# Minibinder mutants against a TfoX C-terminal domain-containing protein

The target was a TfoX C-terminal domain-containing protein from Methanimicrococcus.

Target sequence: MGCCKKKIQNQNAERKQNTESKQNALSAEIEKLEDMPNIGKVVAEKLREVGIETPDQLRAAGSREALLRLRERDSGACLSMLCGLEGAICGVRWHDLPEETKAELKFFHKNLE

Starting binder sequence: QSLSEKKRIARILIRLILILRRYLRRGGGAGAPVAEELIRLLRRLLSRVMREVVAMEREREEAAHHQ

A model of the two together, with the target as the first chain:
């Protein structure tokens, strides 16, 4: 028990320190929405205005939920933005999304009116 | 079930989601947790129906091409 506690505490401290050093050096570039594919500064700012501030929050919300929030604040949320959000979540450029996925997004967007 | 019927179901699901979101934006009150749960369910159903719609459209296009 004492040896395991020492090891666990040491590993936690090392991981925490290591993580904090990497976060401090790279956090603005790695943990920002703008670091995701298809997400530029304008879209990232709009997402933050609707409570989606991090890549993990965007992944949790999903592309459709994110678009609905954006639409409710700005009627100009378009299909290319929806495809860009889905691509960002999937880690790919939007034109690399499967055709079935693009068709589903197009149908969803068309029926928001 | 026809492609047209599945598209109608998908449109209804989208409309219901929009109605529930409007309810939540207006405060929702005591119904908010239920509305949020319904939205999650409707989104799952919509995803399934949309995969079926896309698959049926592909099959229809291939059948028309072979004619």
């Amino acid at each position: 028990m004492g040896c395991c506690k020492k090891k666990i505490q040491n590993q936690n401290a090392e991981r925490k320190q290591n993580t904090e050093s990497k976060q401090n050096a790279l956090s603005a570039e790695i943990e920002k929405l703008e670091d995701m594919p298809n997400i530029g500064k304008v879209v990232a700012e709009k997402l933050r205005e609707v409570g989606i501030e991090t890549p993990d929050q965007l992944r949790a919300a999903g592309s459709r939920e994110a678009l609905l929030r954006l639409r409710e604040r700005d009627s100009g949320a378009c299909l290319s933005m929806l495809c860009g959000l889905e691509g960002a979540i999937c880690g790919v450029r939007w034109h690399d999304l499967p055709e079935e996925t693009k068709a589903e997004l197009k149908f969803f967007h068309k029926n928001l009116e | 079930q026809s492609l047209s019927e599945k598209k109608r179901i998908a449109r209804i699901l989208i409309r219901l989601i929009l109605i529930l979101r409007r309810y939540l934006r207006r405060g929702g009150g005591a119904g908010a947790p239920v509305a949020e749960e319904l939205i999650r369910l409707l989104r799952r159903l919509l995803s399934r129906v949309m995969r079926e719609v896309v698959a049926m459209e592909r099959e229809r296009e291939e059948a028309a091409h072979h004619q």

All structures and outcomes here were computed rather than measured, with each effect judged by comparing predicted interfaces.

## Mutant 1: R51M

R51M was expected to be a weaker binder than the starting design. Arg51, on the binder's second helix, only grazed the target's Glu104, and methionine did the same. Losing a positive charge near that glutamate may have mattered, but the contacts showed no clear cause.

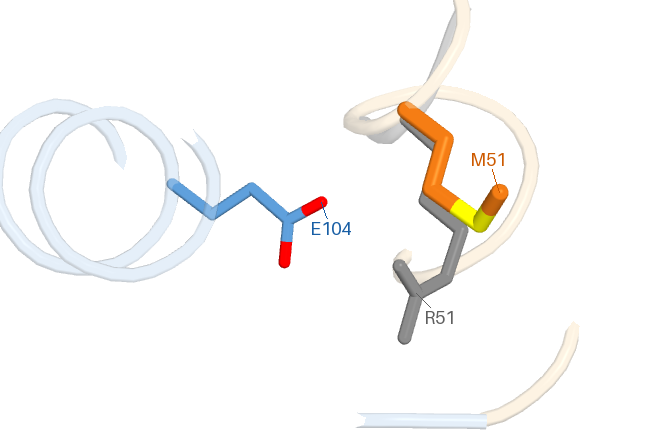
R51M beside target Glu104, with the old side chain in gray, the new one in orange and target residues in blue. In every panel, a dashed line is a polar contact in that particular model; the text goes by what most predictions agree on, which may be fewer bonds.

## Mutant 2: R15K, R21F, R25K

The calculation strongly disfavored R15K, R21F and R25K together, and could not place the mutant reliably. All were on the binder's first helix, where Arg15 had made no lasting contact. Arg21 had formed salt bridges with target Glu65 and Glu72 while lying against Leu68, and Arg25 had also paired with Glu72. Phenylalanine cannot form salt bridges, making R21F a plausible but unproven cause.

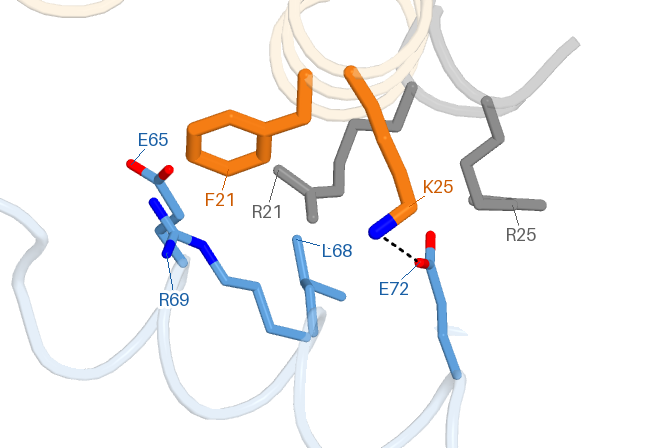
R21F and R25K with target Glu65, Leu68, Arg69 and Glu72.

## Mutant 3: R15N

R15N made the binder much less likely to bind, by the model. Arg15 had no steady partner, and the asparagine merely brushed target Asn111, so the contacts did not explain the drop. Asparagine's poor fit to helices or the loss of charge might have contributed.

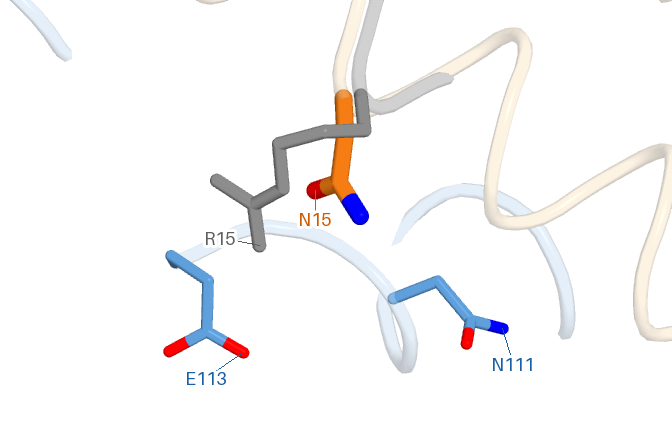
R15N near target Asn111 and Glu113.

## Mutant 4: K7Q, R15K, L18D

With K7Q, R15K and L18D, the modelled interaction got far weaker, leaving no trustworthy binding position. In the starting design, binder Lys7 had rested on target Phe107, and binder Leu18 on target Leu112. Pressing a charged aspartate against leucine would probably be costly, though the other mutations could have shared the blame.

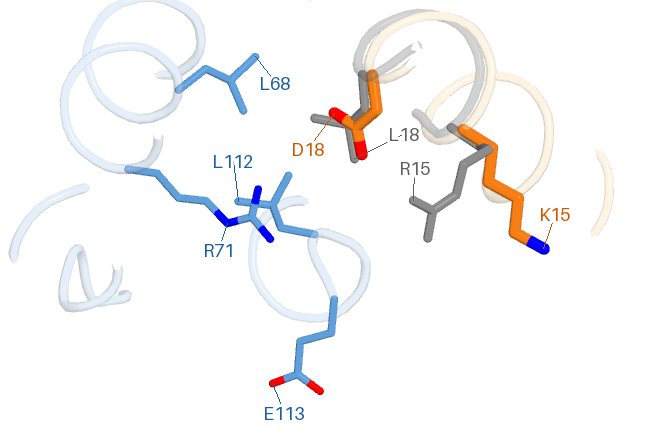
L18D and R15K, laid onto the earlier design's pose, with target Leu68, Arg71, Leu112 and Glu113.

## Mutant 5: L18W

L18W alone was predicted to destabilize the complex severely. The binder's Leu18 had made a hydrophobic contact with target Leu112, but with tryptophan the model found no convincing arrangement. As tryptophan is also hydrophobic, its size or shape was the likelier problem.

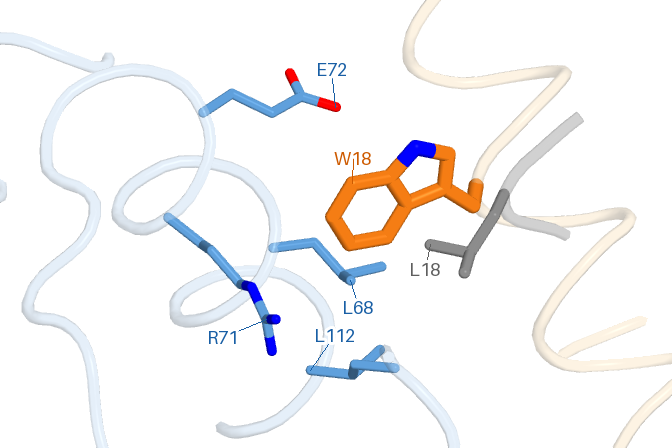
L18W among target Leu68, Arg71, Glu72 and Leu112.

## Mutant 6: L18W, R25Y, M50L

Combining L18W, R25Y and M50L gave what was expected to be a far weaker binder, again without a reliable placement. Tyrosine removed the charge that binder Arg25 had offered target Glu72, and leucine replaced Met50, which had lain across target Glu104 and Phe107. L18W had been enough for such a loss by itself, so little could be learned about the others.

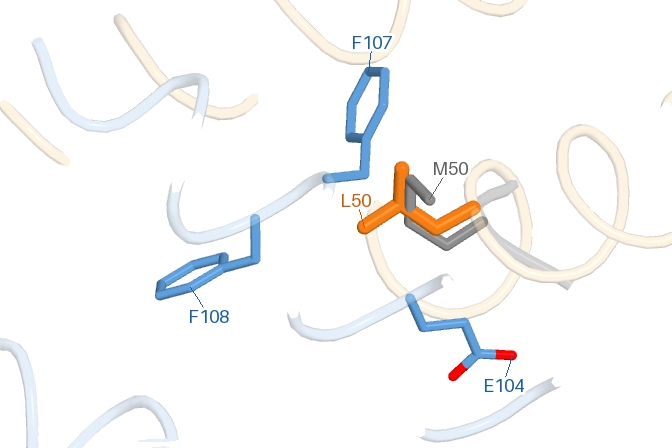
M50L, laid onto the earlier design's pose, with target Glu104, Phe107 and Phe108.

## Mutant 7: K7R, R11N, R21Y

K7R, R11N and R21Y were heavily disfavored by the calculation, and the binder's position became uncertain. K7R kept a long, positive side chain where target Phe107 had been contacted. R11N shortened one that had reached target Phe107 and Asn111, while R21Y removed the charge serving target Glu65 and Glu72. Their effects could not be separated here.

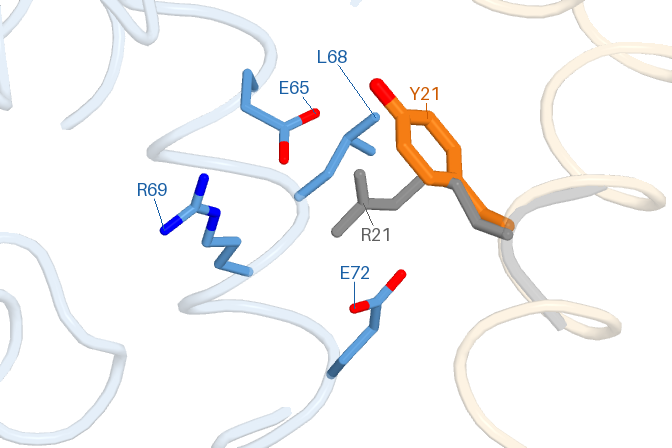
R21Y, laid onto the earlier design's pose, with target Glu65, Leu68, Arg69 and Glu72.

## Mutant 8: R43F

R43F was predicted to stabilize the complex and became the running best. Arg43, on the binder's second helix, had leaned on target Glu65 without forming a salt bridge. Phenylalanine kept that contact and added target Arg64 and Phe108. The ring probably suited this mix of aromatic surface and long side chains, and it removed a positive charge near Arg64. Binder Ser47 also gained a hydrogen bond to Arg64, while binder Val54 lost touch with target Ala103.

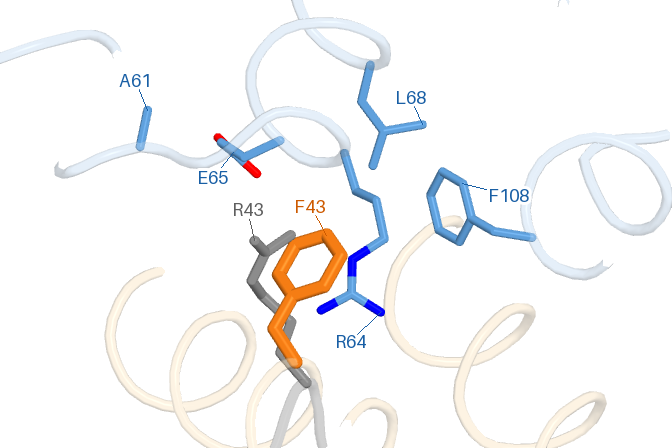
R43F with target Ala61, Arg64, Glu65, Leu68 and Phe108.

## Mutant 9: S47E

S47E, made on the R43F design, left the modelled interaction about as strong as before and was not kept. The binder's Ser47 had hydrogen-bonded to target Arg64. Glutamate formed no salt bridge in its place and only skimmed target Met1, suggesting that the hydrogen bond was dispensable.

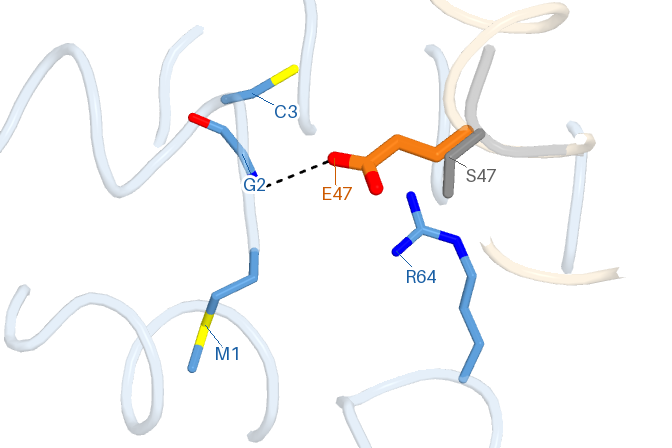
S47E with target Met1, Gly2, Cys3 and Arg64.

## Mutant 10: R11K, L18I, F43Y

With R11K, L18I and F43Y, the binder was about as likely to bind, by the model, so the running best stood. Binder Lys11 kept the arginine's contacts with target Phe107 and Asn111. In the running best, Leu18 touched target Leu68 and Leu112; isoleucine retained only Leu112. Binder Tyr43 gave up target Phe108 but stayed against Arg64 and Glu65, hydrogen-bonding to the latter's side chain and backbone. The bond from binder Ser47 to Arg64 disappeared. These gains and losses may have cancelled.

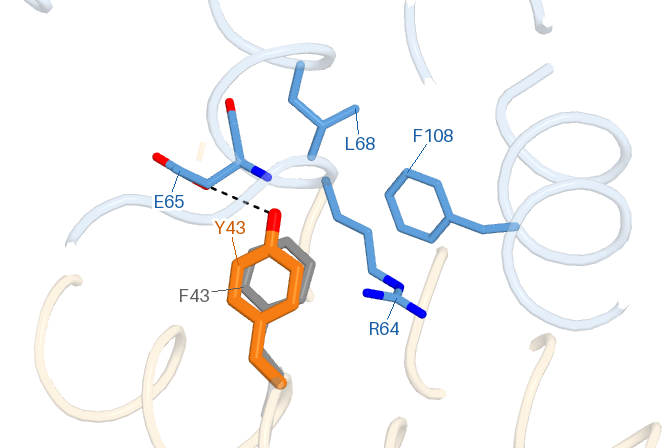
F43Y with target Arg64, Glu65, Leu68 and Phe108.

## Mutant 11: M50S

The calculation was roughly indifferent to M50S, which was not carried forward. The small serine hardly reached target Glu104 and Phe107, which binder Met50 had covered. Binder Lys7, Arg11 and Ile14 also lost Phe107, while Val54 regained target Ala103. Extensive coverage of Phe107 was apparently not essential.

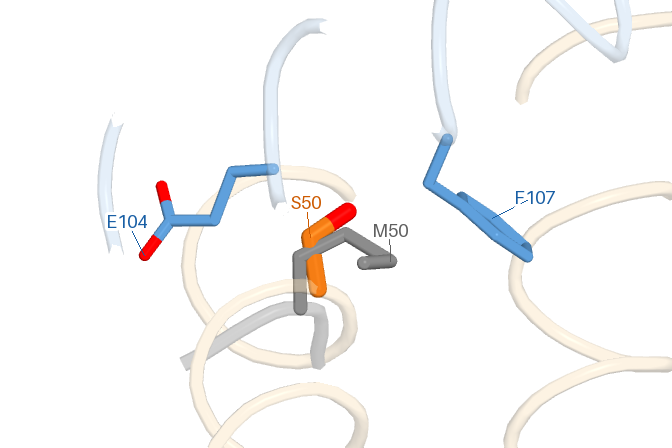
M50S beside target Glu104 and Phe107.

## Mutant 12: R21Y

On its own, R21Y was expected to be a much weaker binder than the running best. The tyrosine lay against target Leu68, Arg69 and Glu72, but the salt bridges from binder Arg21 to Glu65 and Glu72 were gone. Those charge pairs seemed to be worth more than the ring's packing, even though Arg21 had sat near the target's positive Arg69.

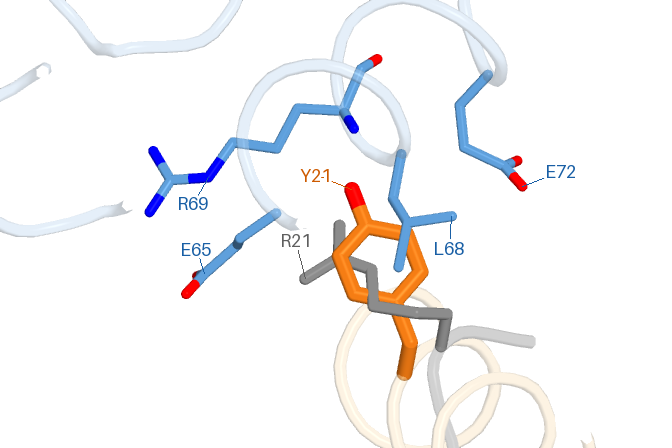
R21Y with target Glu65, Leu68, Arg69 and Glu72.

## Mutant 13: I14L, L18F, R51V

I14L, L18F and R51V together were predicted to destabilize the complex greatly. Binder Leu14 kept target Phe108 and Asn111 but lost Phe107. Binder Phe18 touched target Glu113 as well as Leu68 and Leu112, and Val51, like the arginine, grazed target Glu104. Elsewhere, binder Arg11 lost Phe107 and Leu46 lost Phe108. A ring at position 18 may have disturbed the fit, but R51M had shown that position 51 was sensitive too.

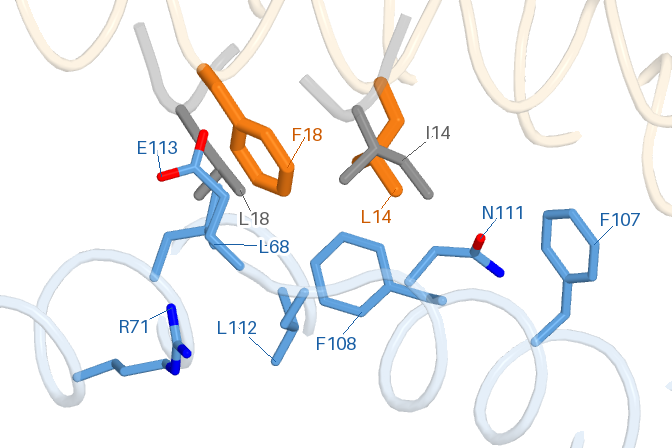
L18F and I14L with target Leu68, Phe107, Phe108, Asn111, Leu112 and Glu113.

## Mutant 14: L18Y

The modelled interaction got much weaker with L18Y. Tyrosine preserved the leucine's contacts with target Leu68 and Leu112 and added a hydrogen bond to the backbone of Glu113. However, binder Ile14 lost target Phe107, and binder Ser47 lost its bond to target Arg64. Alongside the tryptophan and phenylalanine mutants, this suggested that aromatic rings fit poorly here, even when they add contacts.

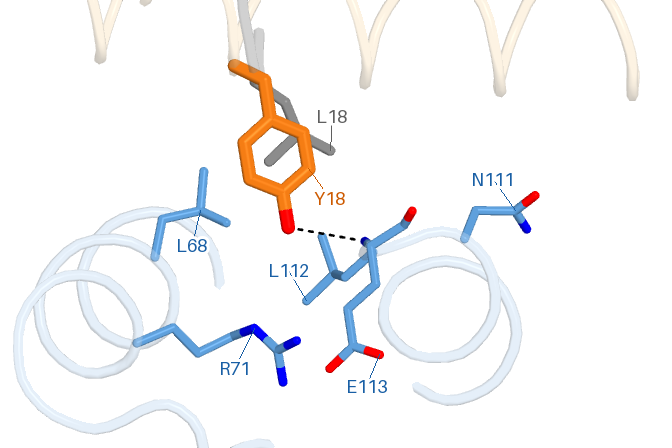
L18Y with target Leu68, Arg71, Asn111, Leu112 and Glu113.

## Mutant 15: R21S

R21S was less likely to bind than the running best, by the model. Serine lost binder Arg21's salt bridges to target Glu65 and Glu72 and scarcely reached Leu68. With both a small and a large neutral residue disfavored, the missing charge was the likely common cause. Tyrosine's bulk may have accounted for its greater penalty.

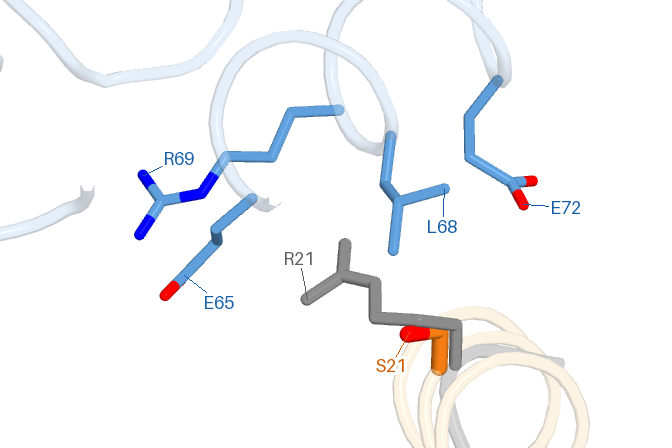
R21S with target Glu65, Leu68, Arg69 and Glu72.

## Mutant 16: R11K, S47R, M50E

R11K, S47R and M50E together were expected to give a stronger binder, and this mutant became the running best. Binder Glu50 kept methionine's contacts with target Glu104 and Phe107 and added a salt bridge to Arg64, despite the nearby negative charge of Glu104. Binder Arg47 lay against Arg64, like charge beside like, in place of serine's hydrogen bond. Binder Lys11 held target Asn111 but not Phe107.

Elsewhere, binder Val53 gained target Phe107 and Val54 traded target Glu100 for Ala103, while Ile14 lost Phe107 and Leu18 lost target Leu112. The new salt bridge was a plausible source of the gain, but none of these mutations was tested alone.

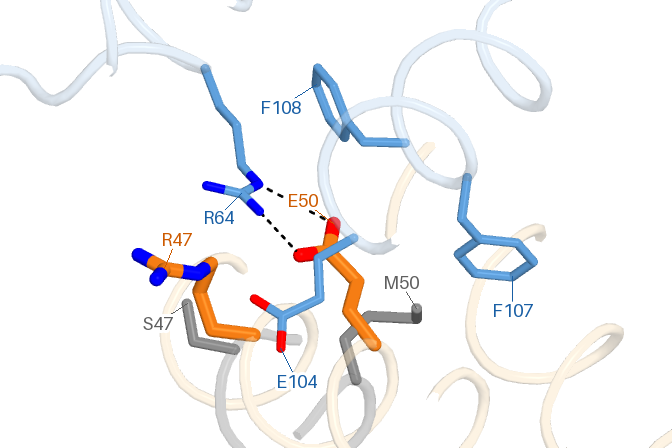
M50E and S47R with target Arg64, Glu104, Phe107 and Phe108.

## Mutant 17: L46G, E50D, R51Q

Against the new running best, L46G, E50D and R51Q were strongly disfavored by the calculation. The binder settled in a different position. Glycine removed binder Leu46's contact with target Phe108 and only brushed Phe107. Binder Asp50 still touched Phe107 but paired with target Lys110 instead of Arg64, and Gln51 had no lasting partner. Glycine offers no side chain and tends to loosen helices, so L46G was a reasonable suspect, though not an isolated one.

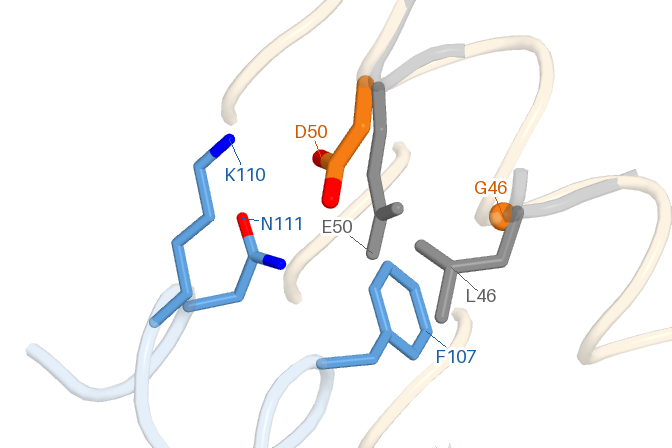
E50D and L46G, with the old binder laid onto the new pose, beside target Phe107, Lys110 and Asn111.

## Mutant 18: I14V, R25G, E50D

I14V, R25G and E50D were predicted to leave the complex about as stable as before, and were not kept. Binder Val14 retained target Phe108 and Asn111. Asp50 kept the salt bridge to target Arg64 and the contact with Phe107 while drawing away from Glu104, so aspartate was tolerable in this setting. Gly25 lost the salt bridge to target Glu72, and binder Arg47 left Arg64. Meanwhile, binder Leu18 regained target Leu112 and Arg51 settled against Glu104. Arg25 appeared less important than Arg21, although these other shifts could have masked a cost.

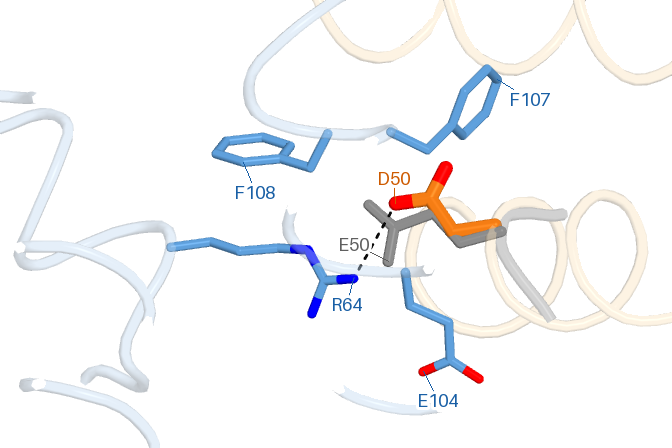
E50D with target Arg64, Glu104, Phe107 and Phe108.

## Mutant 19: K7M

K7M made no real difference to the modelled interaction, and the running best was unchanged. Methionine rested on target Phe107 just as binder Lys7 had. This contact probably relied on the side chain's long nonpolar portion rather than its charge.

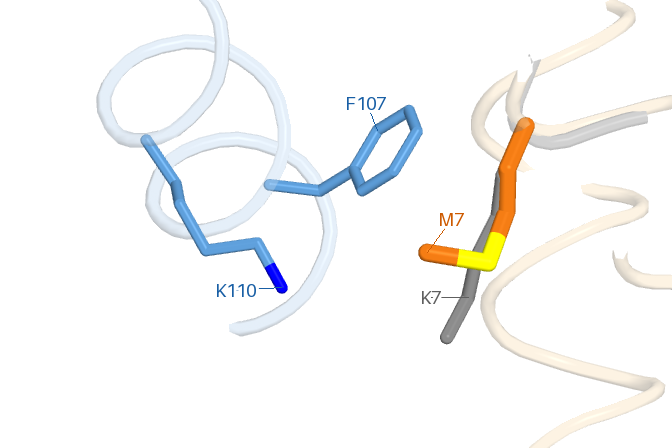
K7M beside target Phe107 and Lys110.

## Final design

Mutant 16 was the best overall, carrying R11K, R43F, S47R and M50E. It was expected to be a far stronger binder than the starting design, and its interface was predicted with confidence.

Final binder sequence: QSLSEKKRIAKILIRLILILRRYLRRGGGAGAPVAEELIRLLFRLLRRVEREVVAMEREREEAAHHQ

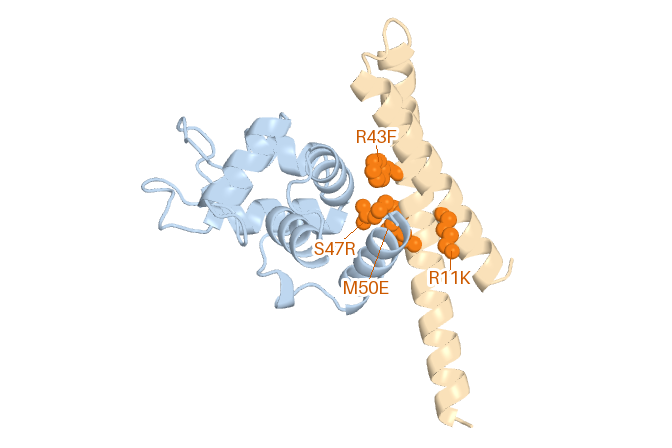
The whole final complex, with the target in pale blue, the binder in pale orange and side chains that differ from the start as orange spheres.

## What this target wants from a binder

On the binder's first helix, the predictions favored arginine at position 21, bridging target Glu65 and Glu72 over Leu68. Position 18, beside target Leu68 and Leu112, suited a medium aliphatic side chain such as leucine or isoleucine. Isoleucine or valine served at position 14, against target Phe108 and Asn111. Positions 7, 11 and 25 appeared more forgiving.

On the second helix, the predictions favored an aromatic ring at position 43, against target Arg64, Glu65 and Phe108; R43F was the only gain traced to a single mutation. Binder Leu46 covered more of Phe108, and Val53 and Val54 supplied nonpolar contacts with target Phe107, Ala103 and Glu104. An acidic residue at position 50 could pair with Arg64, though its benefit was seen only together with Lys11 and Arg47.

The predictions argued against aromatic residues at position 18 and neutral ones at 21. Aspartate at 18 and glycine at 46 were suspect, but appeared only in combinations. Binder Arg15 and Arg51 were best left alone, since replacing either was predicted to weaken binding despite their scant contact with the target.